User: The target is a DUF1285 domain-containing protein from Larsenimonas: MLERIIAHLDGQPAAAIPPLMDWNPPLTGDMPLIIDHDGQWYHDGTLMTREPLRRLLATLMRRESDGEFYLVTPVEKLRIQVEDTPFYIMDATCRDEGWEVTTDVGDRFVLDDSYCLMLDDSDRPPTMPVRFGLTARVHRNVFYRWVDDAIFRETDSLTECGVMSQGIWQCLGRMVDGTS

The starting design is a 71-residue minibinder: SLREKIERPVKHFKRTGDIYFFRASILNLKKQGEDAEEIKEILLELVEEFGLKGNKKFQEHKQEILDRLDQ

Computed backbone of the complex, before any changes:
């Protein structure tokens, strides 16, 4: 199954994100790929350690309106399992143009009004959008380092910490005082 | 007061389980010039007062927070 997906990409240009949203193939099954809560990739229960393979598969991934995650080729679609987010932010560096983040699958973004941090209902660090309904969670070690550069903002009942990037406030965390 | 400034994030952590913002808030107090030994003393008193001494997330992060306050 994994080998079949790789074979569909033979002869394709390297490193480009394919036009996945143009492809509407049939669902042909489940691939035994799990991305766990720590961002580890398991194929048939075996830890996938090869970064080039993970990076390739990451280019074929999309999340659909049913909330499920898929690997997509021109001719087939396979369901995969993602326990939290499919990607993790592994680095955040302040550049001249703003805060640049790097995902565990090699994506790089400068945070702005489109690529921005989002707080969800979890007790985990924020996420950000990547592509095709996919998100990346800020890794806890990145969050720990990022807070050293963060600014705290307070109002009567709200405290936030975050950074500015491209003129857009990037919230790393917030506290709302409970009153009732 | 310093006690009130520590109590807010302790209450928030108790309510939400958000250890990451909790840690950030405590370390920010040192960044703002508060005394590290006072922070540690008050923090540990409040954690016990709010029943968080045995909290799993707190125990997993406690030593790292205390170590960072000493830096």
């Amino acid at each position: 199954m994994l080998e079949r997906i790789i074979a569909h990409l033979d002869g394709q240009p390297a490193a480009a994100i394919p036009p996945l949203m143009d492809w509407n193939p049939p669902l042909t099954g489940d691939m035994p790929l799990i991305i766990d809560h720590d961002g580890q990739w398991y194929h048939d229960g075996t830890l996938m350690t090869r970064e080039p393979l993970r990076r390739l598969l990451a280019t074929l991934m999309r999340r659909e309106s049913d909330g499920e995650f898929y690997l997509v080729t021109p001719v087939e679609k396979l369901r995969i399992q993602v326990e939290d987010t499919p990607f993790y932010i592994m680095d955040a560096t302040c550049r001249d143009e703003g805060w640049e983040v790097t995902t565990d699958v090699g994506d790089r973004f400068v945070l702005d009004d489109s690529y921005c941090l989002m707080l969800d209902d979890s007790d985990r660090p924020p996420t950000m959008p990547v592509r095709f309904g996919l998100t990346a969670r800020v890794h806890r070690n990145v969050f720990y380092r990022w807070v050293d550069d963060a600014i705290f903002r307070e109002t009567d009942s709200l405290t936030e910490c975050g950074v500015m990037s491209q003129g857009i406030w990037q919230c790393l965390g917030r506290m709302v005082d409970g009153t009732s | 007061s310093l006690r009130e400034k520590i109590e807010r994030p302790v209450k928030h952590f108790k309510r939400t389980g958000d250890i990451y913002f909790f840690r950030a808030s405590i370390l920010n107090l040192k960044k703002q010039g508060e005394d590290a030994e006072e922070i540690k003393e008050i923090l540990l008193e409040l954690v016990e007062e709010f029943g968080l001494k045995g909290n799993k997330k707190f125990q997993e992060h406690k030593q790292e927070i205390l170590d960072r306050l000493d830096q």

Where does it sit?

Reply: Binder helix 2 lays Tyr20 against target Pro125, Phe143 and Tyr144, and Phe21 against a patch including target Phe152 and Met175. Helix 1 also meets Met175, while helix 4 forms salt bridges with target Asp123 and Asp148. Residues numbered above 71 are always the target's. All structures and outcomes here are computed from models of the interface, not measured.

User: What happens with glutamate in place of Arg23, aspartate for Ser25, arginine for Lys31 and phenylalanine for His61?

Reply: This round is expected to hurt badly. Arg23 and His61 originally contact target Tyr144, and Lys31 hydrogen-bonds to the Asp148 backbone. The variant cannot be placed reliably, so the cause is unclear.

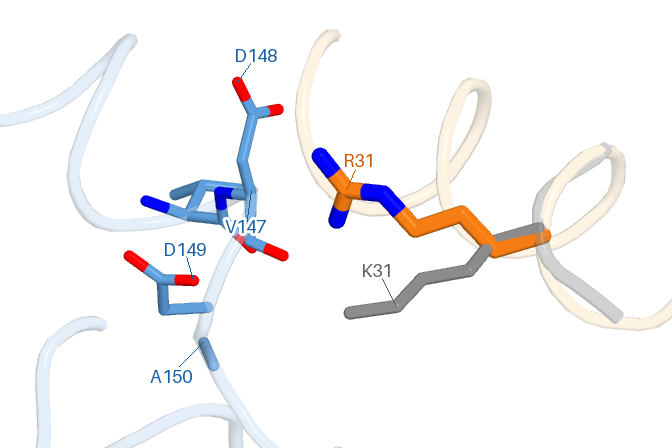
Arginine in place of Lys31, overlaid on the earlier pose near target Asp148, with the old side chain gray, the new orange and target residues blue. In every panel, a dashed line is a polar contact in that particular model; a bond that most other predictions lack is treated as absent in the text.

User: And phenylalanine in place of Ala24, with lysine for Arg68?

Reply: The pair should hurt greatly, and no dependable complex emerges. Ala24 sits against target Val147, where a ring may not fit, though Arg68's salt bridge is also at stake.

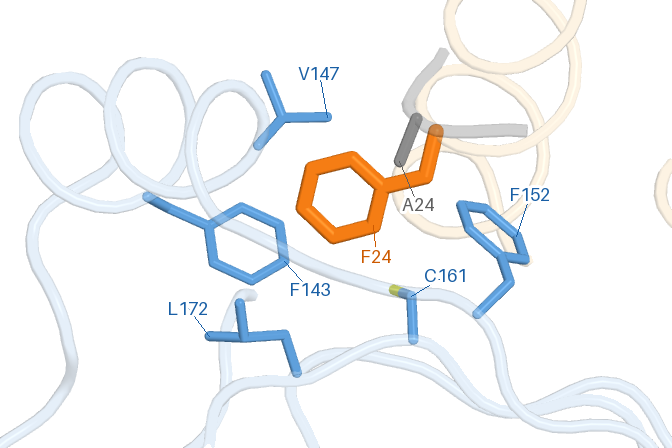
Phenylalanine in place of Ala24, near target Phe143, Val147 and Phe152.

User: What about isoleucine in place of Leu27, phenylalanine for His61 and aspartate for Glu64?

Reply: They are expected to hurt. Phe61 rests against target Tyr144 without histidine's hydrogen bond, and neither other position makes a lasting contact. Polar contacts gained elsewhere apparently do not compensate.

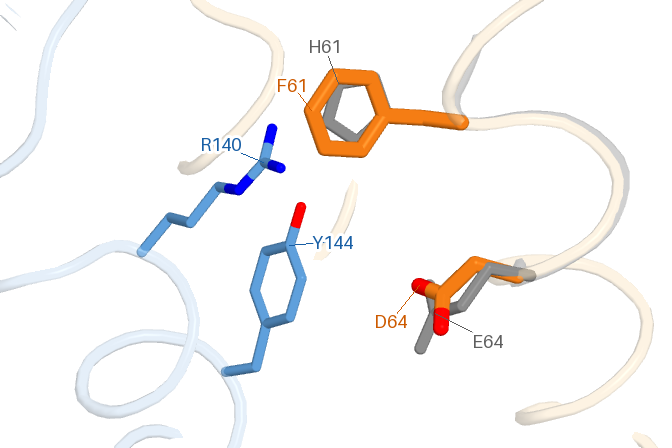
Phenylalanine in place of His61 and aspartate for Glu64, near target Arg140 and Tyr144.

User: Glycine in place of Ser1, tyrosine for Arg23, and aspartate for both Ile42 and Glu64?

Reply: These are expected to help, giving the best design so far. Tyr23 keeps arginine's contact with target Tyr144 and reaches Val147, while Ala24 gains Phe143 and Phe152. A ring plausibly suits this hydrophobic surface, and the other new residues make no stable contact, but no substitution is tested alone.

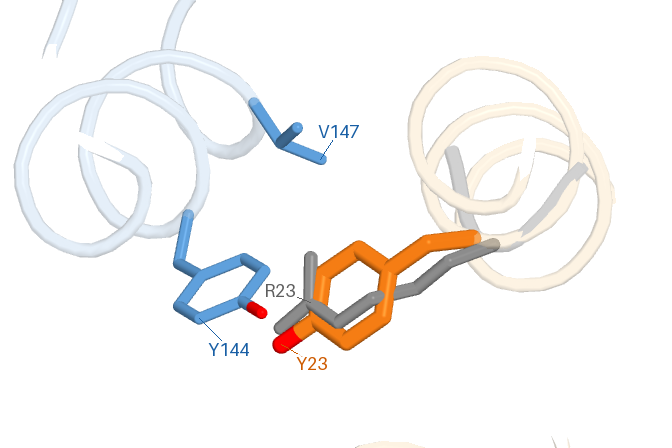
Tyrosine in place of Arg23, beside target Tyr144 and Val147.

User: From there, asparagine in place of both Gly17 and Asp18, and tyrosine for Arg68?

Reply: The prediction is that they hurt. Asn17 gains a hydrogen bond to target Asp123, but Tyr68 only grazes Asp148. Losing arginine's salt bridge there may outweigh the gain.

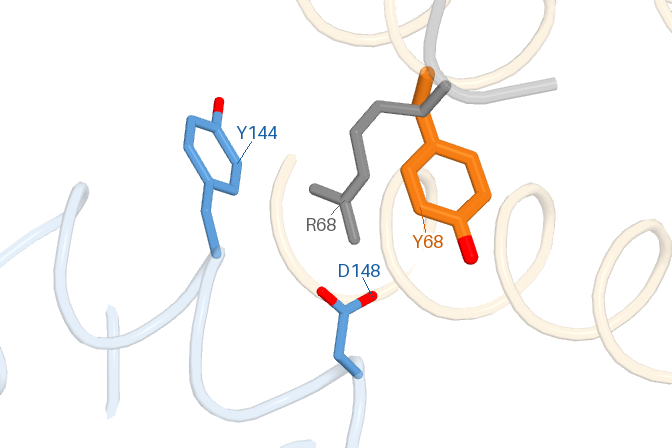
Tyrosine in place of Arg68, near target Tyr144 and Asp148.

User: Valine in place of Phe21, aspartate for Tyr23 and asparagine for Arg68?

Reply: Expect these to hurt severely. Of phenylalanine's broad target patch, the smaller valine retains only Gly173 and Arg174. Asp23 hydrogen-bonds to Tyr144 but gives up Val147, and the Asp148 salt bridge disappears. Each loss could contribute.

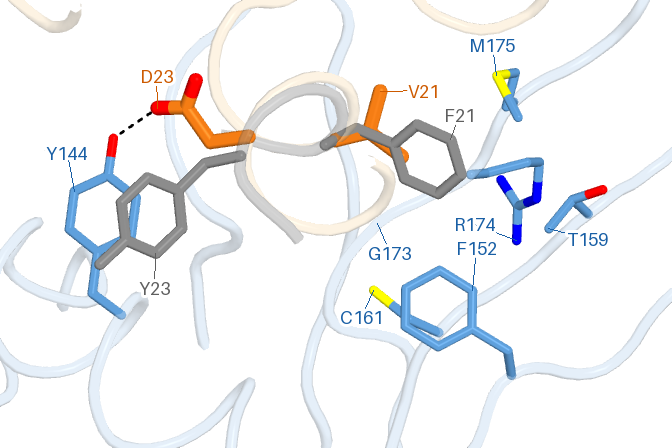
Valine in place of Phe21 and aspartate for Tyr23, near target Tyr144, Phe152 and Met175.

User: How about tyrosine in place of His12, aspartate for Gly17 and methionine for Tyr20?

Reply: Together they should hurt a great deal. Tyr12 adds a hydrogen bond to the target's Arg174 backbone, but Met20 loses Asp123 and Arg124, and binder Tyr23 and Ala24 lose some packing. A flexible chain may seat helix 2 less well than a ring.

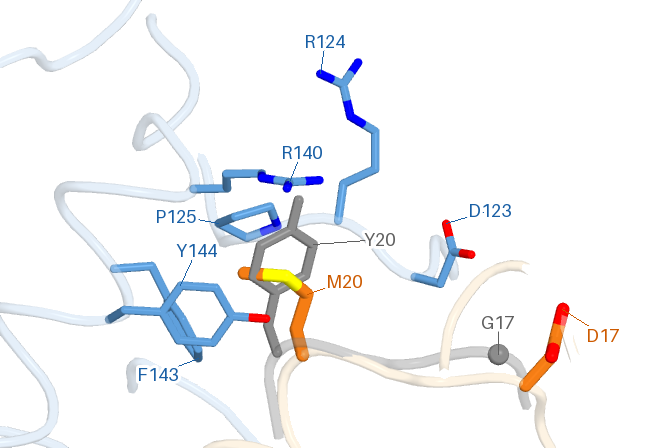
Methionine in place of Tyr20 and aspartate for Gly17, near target Asp123, Arg124 and Phe143.

User: Asparagine in place of His12, alanine for Ser25, tyrosine for Glu34 and leucine for Lys57?

Reply: This set is predicted to hurt sharply. Asn12 still touches target Met175, Ala25 meets Phe152, and Tyr34 has no regular partner. However, Leu57 cannot keep lysine's salt bridge to Asp123, and Ala24 loses Phe143 and Phe152, either of which might explain the drop.

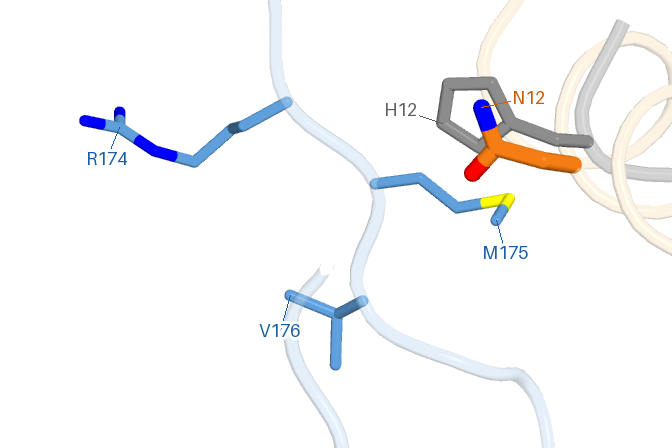
Asparagine in place of His12, beside target Met175.

User: Phenylalanine in place of Pro9, with alanine for Ser25?

Reply: The pair is expected to help, and both carry forward. Proline and serine only brush the target, whereas Phe9 packs against Met175 and Ala25 against Phe152. Both plausibly improve the hydrophobic fit, and both suit a helix better, so the credit cannot be divided.

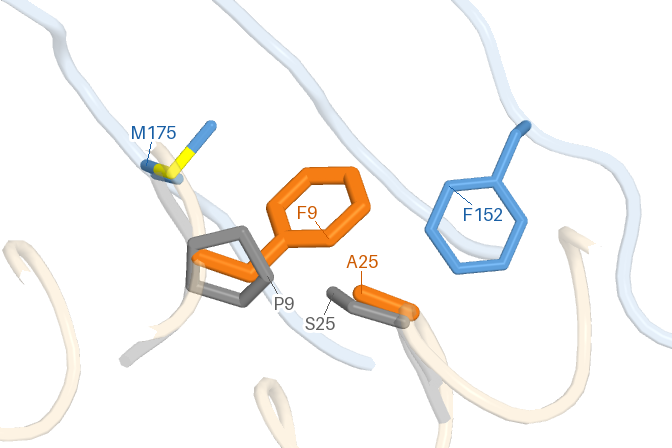
Phenylalanine in place of Pro9 and alanine for Ser25, with target Met175 and Phe152.

User: Leucine in place of Phe9, arginine for His12 and isoleucine for Leu27?

Reply: That should hurt considerably. Leu9 hardly reaches target Met175, and binder Tyr20 and His61 lose packing against Tyr144. Those losses seem to outweigh Arg12's new hydrogen bond to the Val176 backbone. Ile27 keeps leucine's contact with Val147.

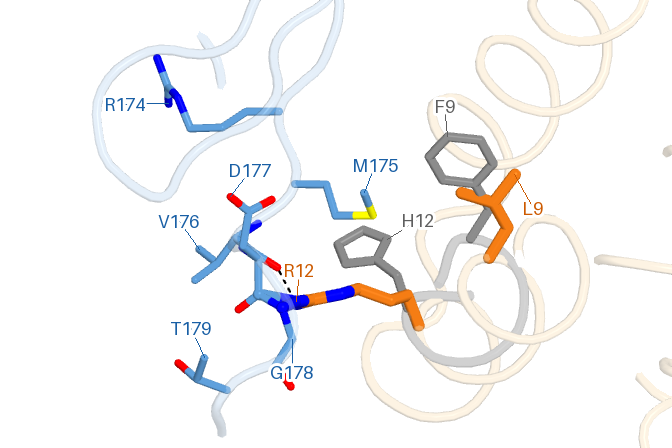
Arginine in place of His12 and leucine for Phe9, near target Met175 and Val176.

User: What about aspartate in place of Asn28 and phenylalanine for His61?

Reply: This round is expected to hurt. Position 28 still touches target Phe152, but now brings a charge to a nonpolar ring, which may be costly. Tyr144 also loses its hydrogen bond from position 61 and its contact with binder Tyr20.

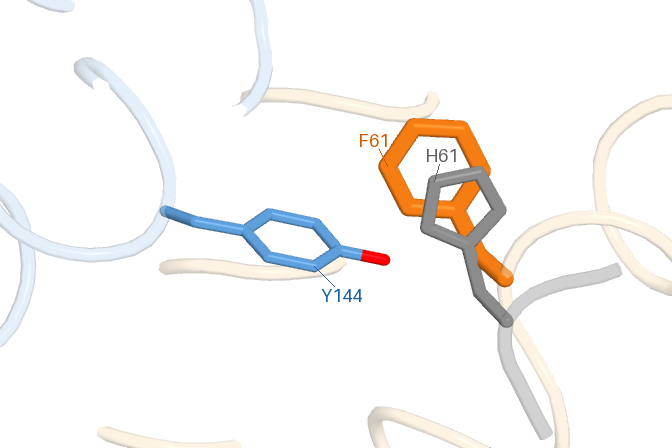
Phenylalanine in place of His61, beside target Tyr144.

User: Isoleucine in place of Val47, aspartate for Glu48 and tyrosine for Phe50?

Reply: Little difference is expected, and they are not kept. These conservative substitutions lie in helix 3, with no persistent target contact before or after.

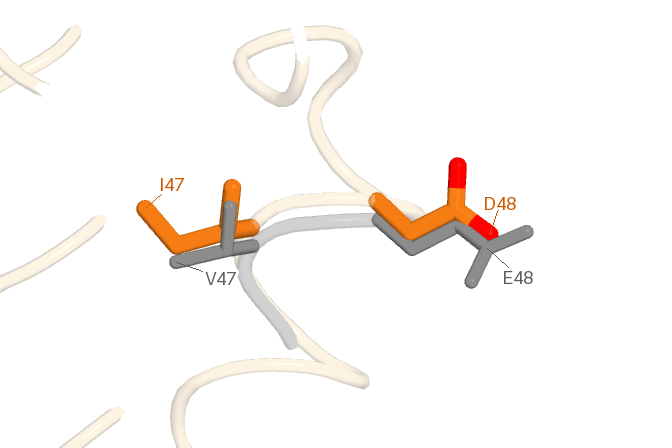
Isoleucine in place of Val47 and aspartate for Glu48, with no target residue nearby.

User: Glutamate in place of both Arg8 and Ala24, and methionine for Ala25?

Reply: They are predicted to hurt heavily, leaving the binder's placement uncertain. Arg8 pairs with target Asp177, which glutamate would probably repel. Both alanines lie against Phe152, where charge or bulk may fit poorly.

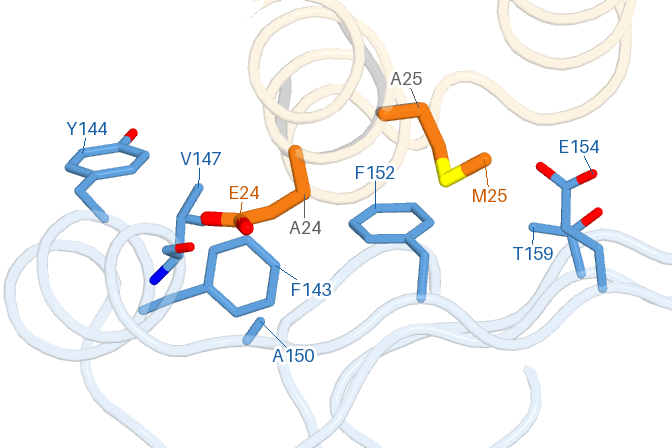
Glutamate in place of Ala24 and methionine for Ala25, overlaid on the earlier pose near target Val147 and Phe152.

User: Serine in place of Phe21, proline for Ala25 and phenylalanine for Lys31?

Reply: These should hurt greatly too, with no trustworthy pose. Plausibly, serine vacates the patch around target Phe152, proline distorts helix 2, and phenylalanine forfeits lysine's hydrogen bonds to the Val147 and Ala150 backbone.

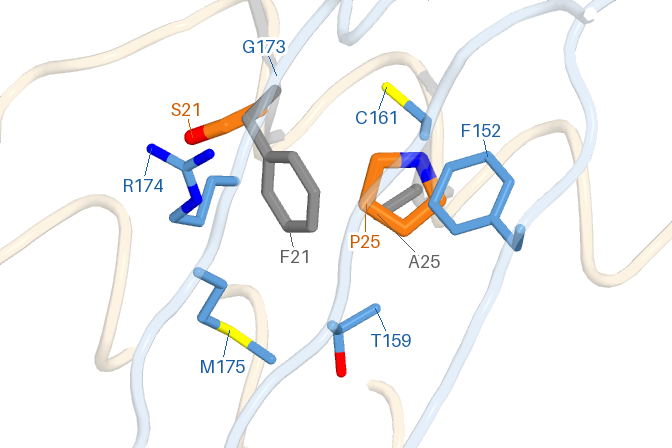
Serine in place of Phe21 and proline for Ala25, overlaid on the earlier pose near target Phe152 and Met175.

User: Asparagine in place of Asp18, phenylalanine for Tyr20 and glutamate for Arg68?

Reply: The combination is expected to hurt badly. Phe20 keeps tyrosine's contacts and position 18 stays marginal. Repulsion is the likeliest cause, since Glu68 puts a negative charge beside target Asp148, arginine's former partner.

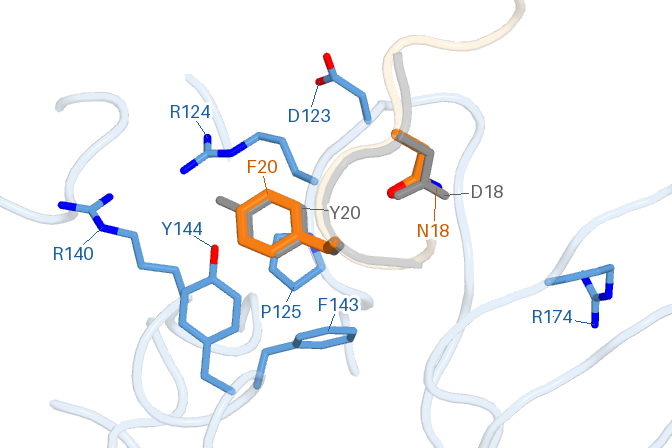
Phenylalanine in place of Tyr20 and asparagine for Asp18, near target Asp123, Pro125 and Phe143.

User: Lysine in place of Arg15, tryptophan for Tyr20 and leucine for Ala25?

Reply: Expect them to hurt substantially. Lys15 loses arginine's hydrogen bond to the target's Val176 backbone. Trp20 gains one to the Asp123 backbone and Leu25 reaches Met175, yet binder Tyr23, Ala24 and Leu27 all lose contacts, suggesting that the bulk displaces helix 2.

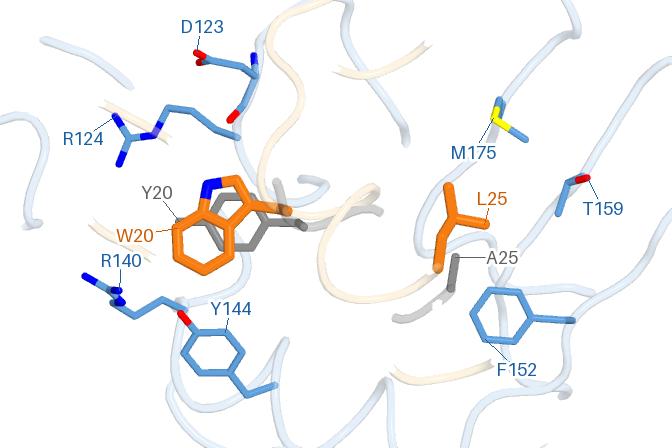
Tryptophan in place of Tyr20 and leucine for Ala25, near target Asp123, Phe152 and Met175.

User: Isoleucine in place of Leu27, aspartate for Glu60 and phenylalanine for His61?

Reply: This round is expected to help and becomes the best design so far. Unlike Glu60, Asp60 engages target Arg140, through a salt bridge and a backbone hydrogen bond, and binder Asp64 pairs with Arg140 too. Phe61 loses the hydrogen bond to Tyr144 but lies against both it and Arg140, while Ile27 keeps Val147. Phe61 and Ile27 also appear in unfavorable rounds, so the benefit may depend on Asp60 or on the combination.

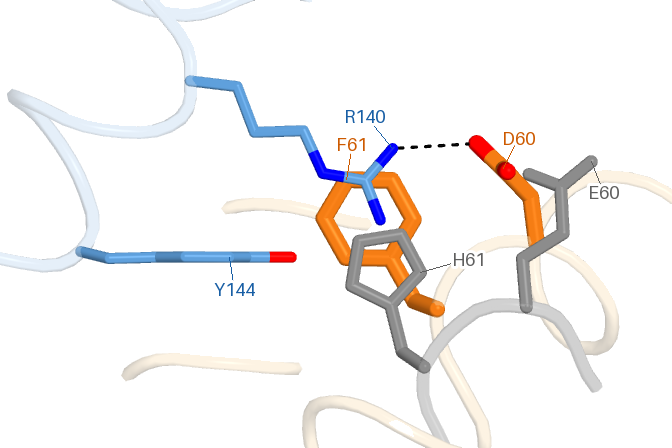
Phenylalanine in place of His61 and aspartate for Glu60, with target Arg140 and Tyr144.

User: Histidine in place of Tyr23, with glutamate for Phe61?

Reply: The two are predicted to hurt severely. Both hydrogen-bond to target Tyr144, and Glu61 pairs with Arg140, but positions 23 and 27 lose Val147, and binder Arg8 loses Glu154 and Met175. Extra polar bonds apparently cannot replace the packing.

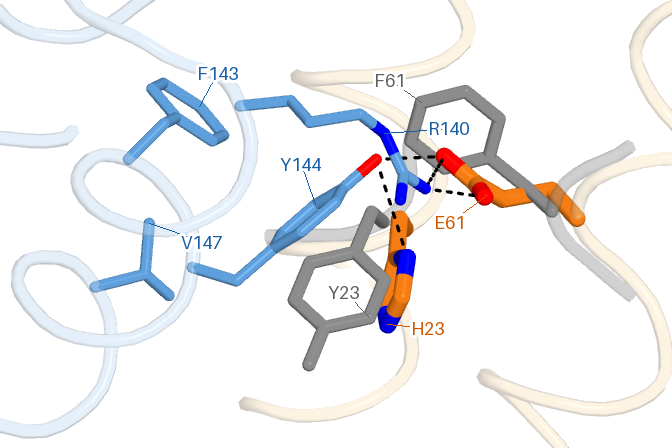
Glutamate in place of Phe61 and histidine for Tyr23, near target Arg140, Tyr144 and Val147.

User: Which design is best overall?

Reply: This one, predicted to be far better than the start: GLREKIERFVKHFKRTGDIYFFYAAIINLKKQGEDAEEIKEDLLELVEEFGLKGNKKFQDFKQDILDRLDQ

It carries Gly1, Phe9, Tyr23, Ala25, Ile27, Asp42, Asp60, Phe61 and Asp64.

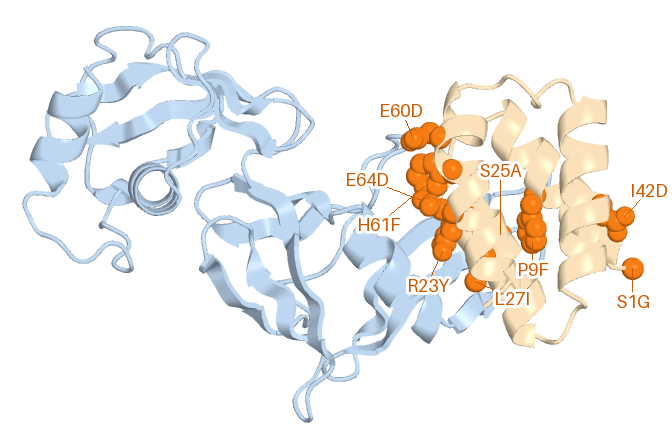
The final complex, with the target pale blue, the binder pale orange and substituted side chains as orange spheres.

User: What does this target want from a binder?

Reply: Because substitutions come in groups, individual preferences are inferences. The predictions favor aromatic rings on helix 2: Tyr20 against target Pro125 and Phe143, Phe21 across Phe152 and Met175, and Tyr23 over Tyr144 and Val147. Small alanines suit binder positions 24 and 25, while Phe9 extends the packing onto Met175.

Around that core, they favor complementary charges: binder Arg8 with target Glu154 and Asp177, Lys57 with Asp123, Arg68 with Asp148, and Asp60 and Asp64 with Arg140, a setting in which Phe61 fits. Binder Arg15 and Lys31 supply hydrogen bonds to the target's backbone.

They disfavor shrinking the core rings, adding bulk or charge at positions 24 and 25, and removing or reversing the positive charges that face the target's acidic residues.